A phenylalanine on one strand, with leucine and valine nearby and charged residues around them, marks the site on our target, an RNA 2',3'-cyclic phosphodiesterase from the Patescibacteria group. Every structure and binding outcome here is computed, not measured.

Target: MKRIFLGIDLPHELKNKIEKLKNEYQLKNLPIKLVEPENSHIAFKFLADLTDEQIARVAETVSRAVENFKCFNVSISGCLAFPNFEHARVLALKVVSPNLNGLATKLFSRFNELDFIEPEQRPYAPHVTLGRIKDTLTLSQQQKISQLKFGAEFLVDRLQLFHSQLTADGPAYAVLKNFQLK

Starting 64-residue minibinder: MNYEPGDGIYISLEEYLWDLLEDPGDDAYLEEVIEIVRAMYGDDPEARRFVAELRRLLEERRRQ

Each round alters the parent, the best design so far. Substituted residues are the binder's; the partners they contact are the target's.

## Round 1

Problem: Say what p.Asp7Asn, p.Tyr10Phe and p.Trp18Gln do to the interaction.

Solution: Nothing notable; it is predicted to hold, and the parent stays. Phe10 still meets Arg122 and Gln18 still meets Arg3, suggesting that the hydroxyl and indole are dispensable. Asp7 grazes Leu80 and Ala81, whereas Asn7 rests against Leu80 and Phe85.

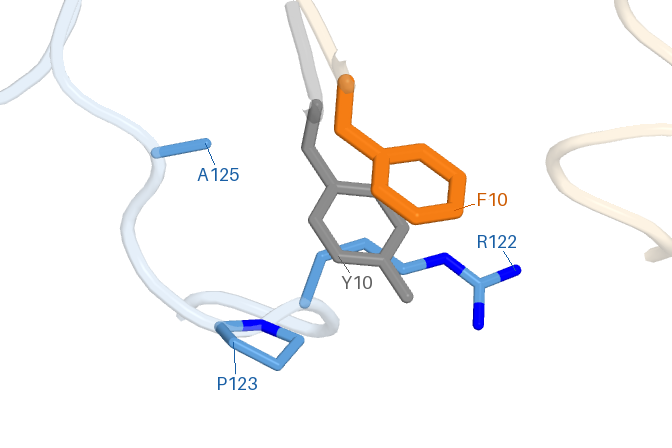
p.Tyr10Phe near Arg122, Pro123 and Ala125, with the old side chain gray, the new orange and target residues blue. The close-ups each come from a single predicted structure, whose polar contacts are dashed; the text follows the consensus of the predictions, so the two can differ.

## Round 2

Problem: Would one anticipate weaker binding than the parent's with p.Pro5Val, p.Tyr10Asp and p.Arg49Lys?

Solution: No, comparable binding is predicted, so the parent remains. Asp10 adds a salt bridge to the existing Arg122 contact, while Lys49 loses arginine's bridge to Glu118; these may cancel. Position 5 has no lasting partner either way.

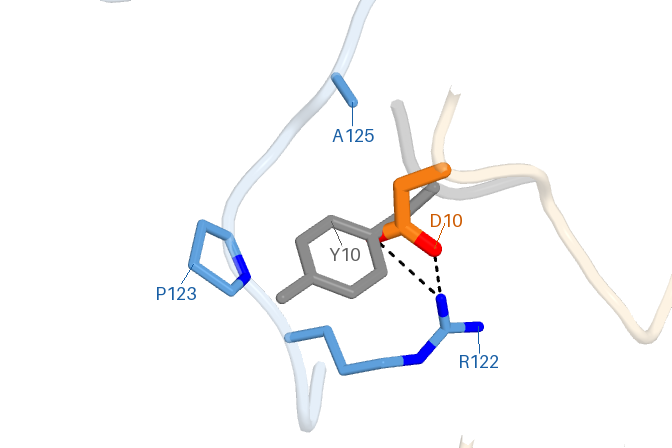
p.Tyr10Asp near Arg122, Pro123 and Ala125.

## Round 3

Problem: Would you keep or drop p.Ile11Arg, p.Tyr29Phe and p.Glu32Gln?

Solution: Drop them; predicted binding suffers badly. Ile11 lies against hydrophobic Phe82 and Val90, but Arg11 reaches toward Phe44, Phe108 and Tyr124, and the pose shifts. That patch probably suits a charge poorly. Phe29 also loses a hydrogen bond to the Ile133 backbone, and Gln32 reduces the Arg89 salt bridge to a hydrogen bond.

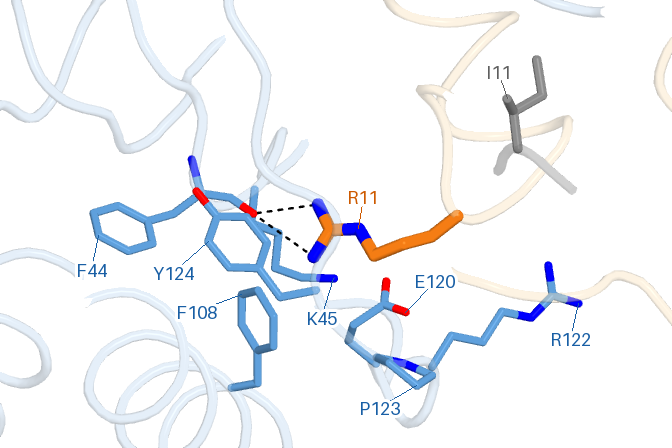
p.Ile11Arg near Phe44, Phe108, Arg122 and Tyr124, with the old binder laid onto the new pose.

## Round 4

Problem: Is binding enhanced by p.Glu15Pro, p.Glu22Pro and p.Glu46Ile?

Solution: No, it is predicted to be greatly diminished, and the variant cannot be placed reliably. In the parent, Glu15 touches Phe46 and pairs with Arg132, Glu22 touches Leu166, and Glu46 has no steady partner. Proline lacks a backbone amide hydrogen, so the new prolines probably disrupt the binder's first helix.

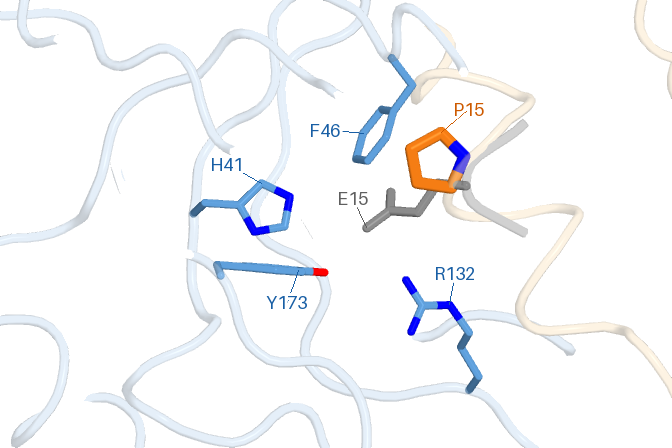
p.Glu15Pro laid onto the parent's pose near His41, Phe46, Arg132 and Tyr173.

## Round 5

Problem: Say what p.Gly8Val and p.Tyr41Glu do to the interaction.

Solution: They loosen it sharply in the prediction. Tyr41, in the second helix, leans on Phe82; Glu41, probably too polar for that ring, finds no partner. Val8 only brushes Pro83 and may restrict a loop that glycine leaves flexible. Binder Asp19 also loses its bridges to Lys33 and Lys134.

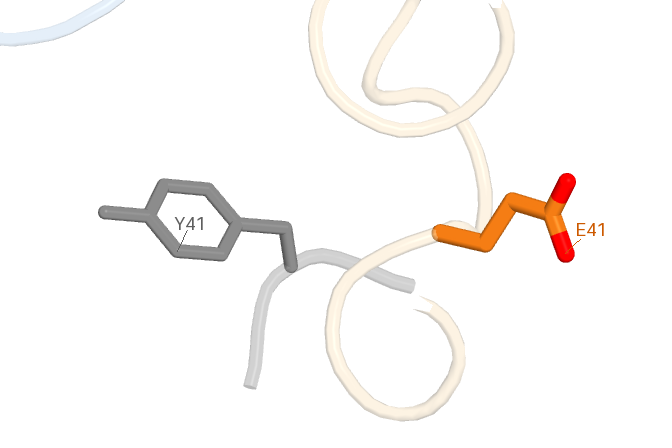
p.Tyr41Glu, with the old binder laid onto the new pose and no target residue close enough to draw.

## Round 6

Problem: Would one anticipate weaker binding with p.Tyr41Val and p.Asp44Ser?

Solution: Yes, weaker binding is predicted. The shorter Val41 leaves Phe82 for Arg122, and neutral Ser44 gives up aspartate's salt bridge to that arginine. Binder Asp19 again loses both lysines. Any of these losses could contribute.

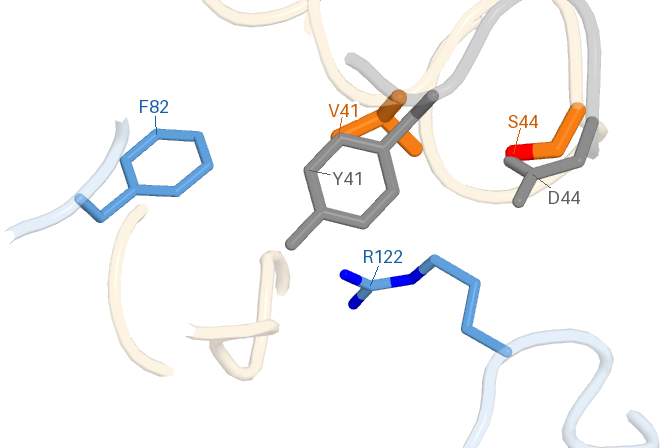
p.Tyr41Val and p.Asp44Ser near Phe82 and Arg122.

## Round 7

Problem: Would you keep or drop p.Tyr10Glu, p.Glu15Met and p.Ile36Val?

Solution: Drop them; modelled binding falls steeply. Glu10 pairs with Arg122, but Met15 trades Phe46 and the Arg132 salt bridge for Phe5, and the smaller Val36 loses Arg89. Binder Asp19's lysine bridges vanish too. The basic patch around Arg132 probably needs acidic partners.

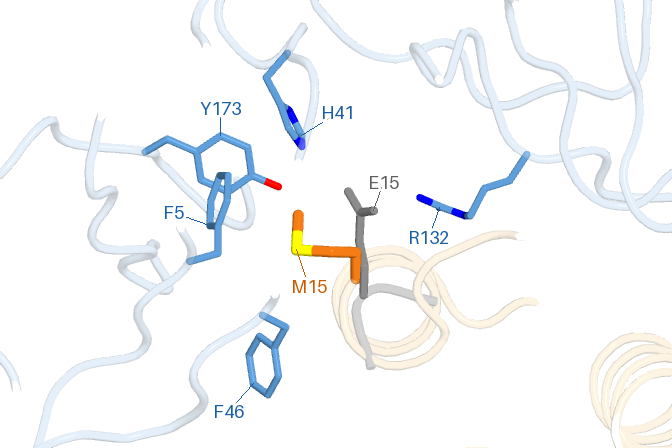
p.Glu15Met near Phe5, Phe46 and Arg132.

## Round 8

Problem: Is binding enhanced by p.Asp7Leu, p.Tyr41Trp and p.Arg49Gly?

Solution: No, it is predicted to be much diminished. Leu7 reaches Phe82 and His127, and Trp41 keeps Phe82 while adding Arg122. Gly49 loses the Glu118 bridge, but so does Lys49 in round 2, with no net cost. The contacts explain little; glycine may destabilize the third helix.

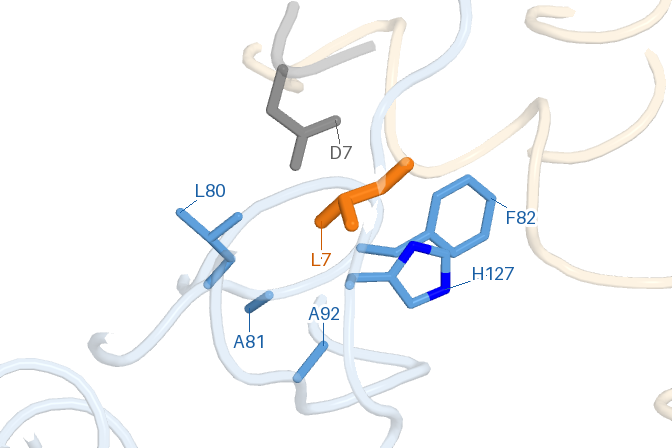
p.Asp7Leu near Leu80, Phe82 and His127, with the old binder laid onto the new pose.

## Round 9

Problem: Say what p.Ile9Phe and p.Tyr29Phe do to the interaction.

Solution: They are predicted to tighten it, and this variant becomes the parent. Loop residue Ile9 touches Leu80 and His127; Phe9 adds Ala81, Phe82 and Ala92, plausibly filling this largely hydrophobic surface better. Phe29 keeps Arg89 and Lys134 but loses Asp135 and the Ile133 hydrogen bond. Phe9 is the likelier contributor, though neither is tested alone.

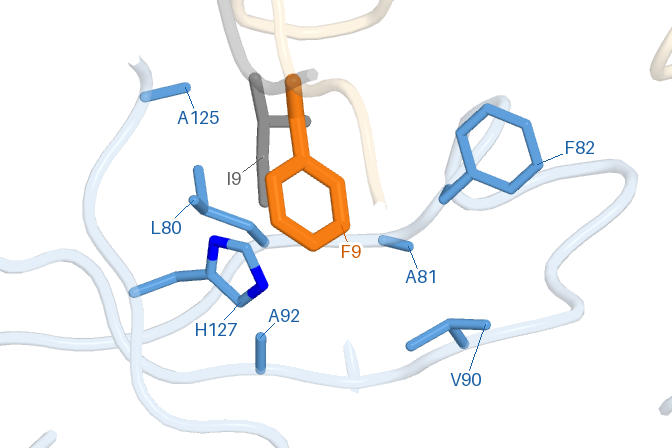
p.Ile9Phe near Leu80, Ala81, Phe82, Ala92 and His127.

## Round 10

Problem: Would one anticipate weaker binding with p.Tyr3Thr and p.Tyr10Ile?

Solution: Yes, a weaker complex is expected. Tyr3 rests on His87, whereas the small Thr3 merely skims Pro83, and binder Glu4 loses its backbone hydrogen bond to Asn84. Ile10 retains Arg122, so the cost may lie near the binder's N-terminus.

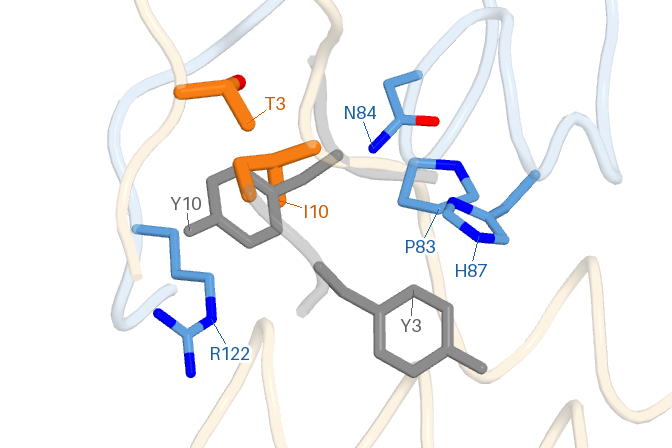
p.Tyr10Ile and p.Tyr3Thr near Pro83, Asn84, His87 and Arg122.

## Round 11

Problem: Would you keep or drop p.Phe9Thr and p.Ile11Phe?

Solution: Drop them; computed binding suffers heavily. Thr9 retains only Leu80. Phe11 keeps Phe82 and Val90 and takes over Ala92 and His127, yet a ring there apparently cannot replace one at position 9. Binder Asp19 also loses its Lys134 bridge, and binder Glu46 nears the like-charged Glu120.

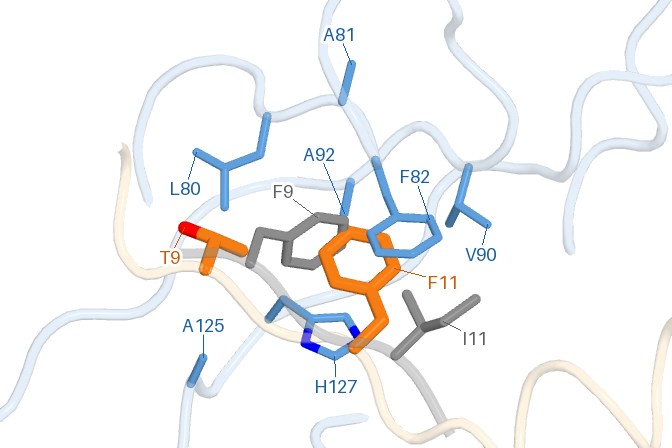
p.Phe9Thr and p.Ile11Phe near Leu80, Phe82, Val90, Ala92 and His127.

## Round 12

Problem: Is binding enhanced by p.Gly6Ser and p.Val33Thr?

Solution: Yes, predicted binding is enhanced, and both are carried forward. Val33 scarcely reaches Arg89, while the similarly sized Thr33 offers a hydroxyl and hydrogen-bonds to it. Ser6 preserves glycine's backbone hydrogen bond with Pro83 and may steady the loop. Binder Asp7 also gains a bridge to Lys94.

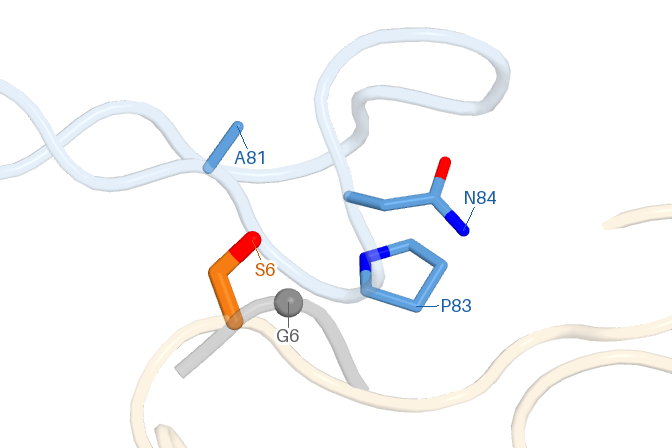
p.Gly6Ser near Ala81, Pro83 and Asn84.

## Round 13

Problem: Say what p.Phe9Val, p.Ser12Asp and p.Phe29Tyr do to the interaction.

Solution: They loosen it in the model. Asp12 gains a salt bridge to Arg3, and Tyr29 adds hydrogen bonds to Arg89 and the Ile133 backbone. Val9, however, gives up Ala81, Phe82 and Ala92, and that lost packing plausibly outweighs the polar gains.

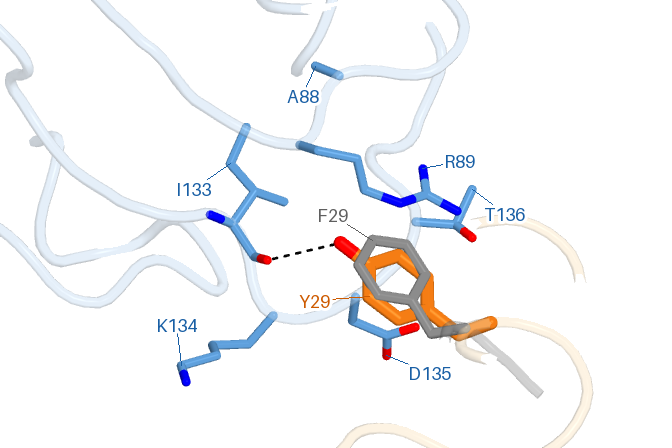
p.Phe29Tyr near Arg89, Ile133, Lys134 and Asp135.

## Round 14

Problem: Would one anticipate weaker binding with p.Asp7Leu and p.Arg49Tyr?

Solution: Yes, the prediction is weaker. Asp7 touches Leu80 and pairs with Lys94, and Arg49 pairs with Glu118. Neither uncharged replacement finds a lasting partner, so the lost salt bridges may together account for the decline.

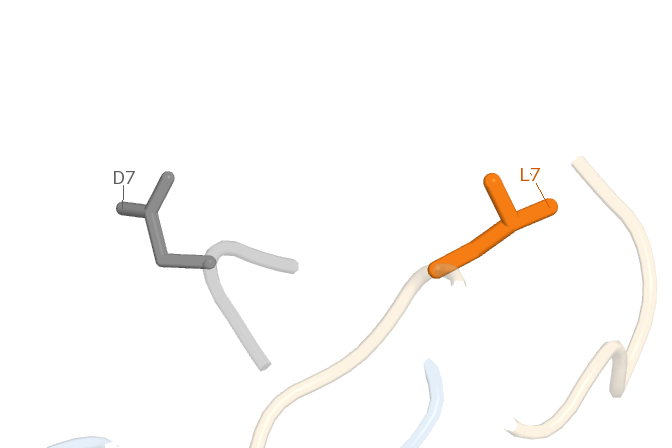
p.Asp7Leu, with the old binder laid onto the new pose and no target residue close enough to draw.

## Round 15

Problem: Would you keep or drop p.Pro5Ile, p.Glu14Gln and p.Gly25Pro?

Solution: Keep them; predicted binding improves. Pro5 only grazes Pro83, but Ile5 settles against Phe82. Pro25 meets Lys134 where glycine has no partner, and may stiffen the loop between helices. Gln14, like Glu14, just brushes Phe46. The added nonpolar contacts probably help, even as binder Asp7 loses its Lys94 bridge.

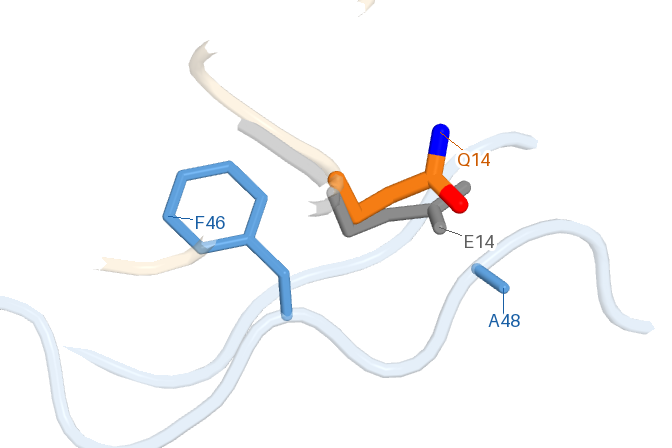
p.Glu14Gln near Phe46 and Ala48.

## What the target wants

The best design combines the substitutions of rounds 9, 12 and 15, and is predicted to bind far better than the start, with a confidently modelled interface.

Final design: MNYEISDGFYISLQEYLWDLLEDPPDDAFLEETIEIVRAMYGDDPEARRFVAELRRLLEERRRQ

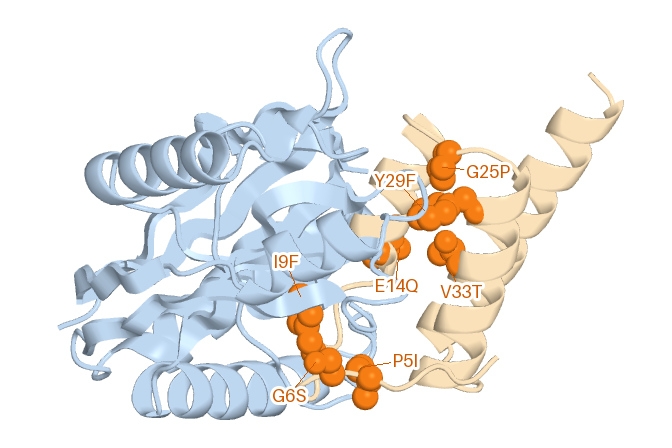
The final complex, with the target pale blue, the binder pale orange and side chains that differ from the start as orange spheres.

The predictions favor hydrophobic cover around target Phe82: an aromatic ring at binder position 9, supported by Ile5, Ile11, Ile36, Met40 and Tyr41. They favor binder acids at 15 and 19, facing target Arg132, Lys33 and Lys134, and binder Glu32 and Thr33 beside target Arg89. Binder position 10 appears tolerant of either a ring or aspartate.

The predictions disfavor variants that shrink binder position 9, put a charge at 11, replace Tyr41 or place prolines within the first helix. Because substitutions always come in groups, each preference remains an inference.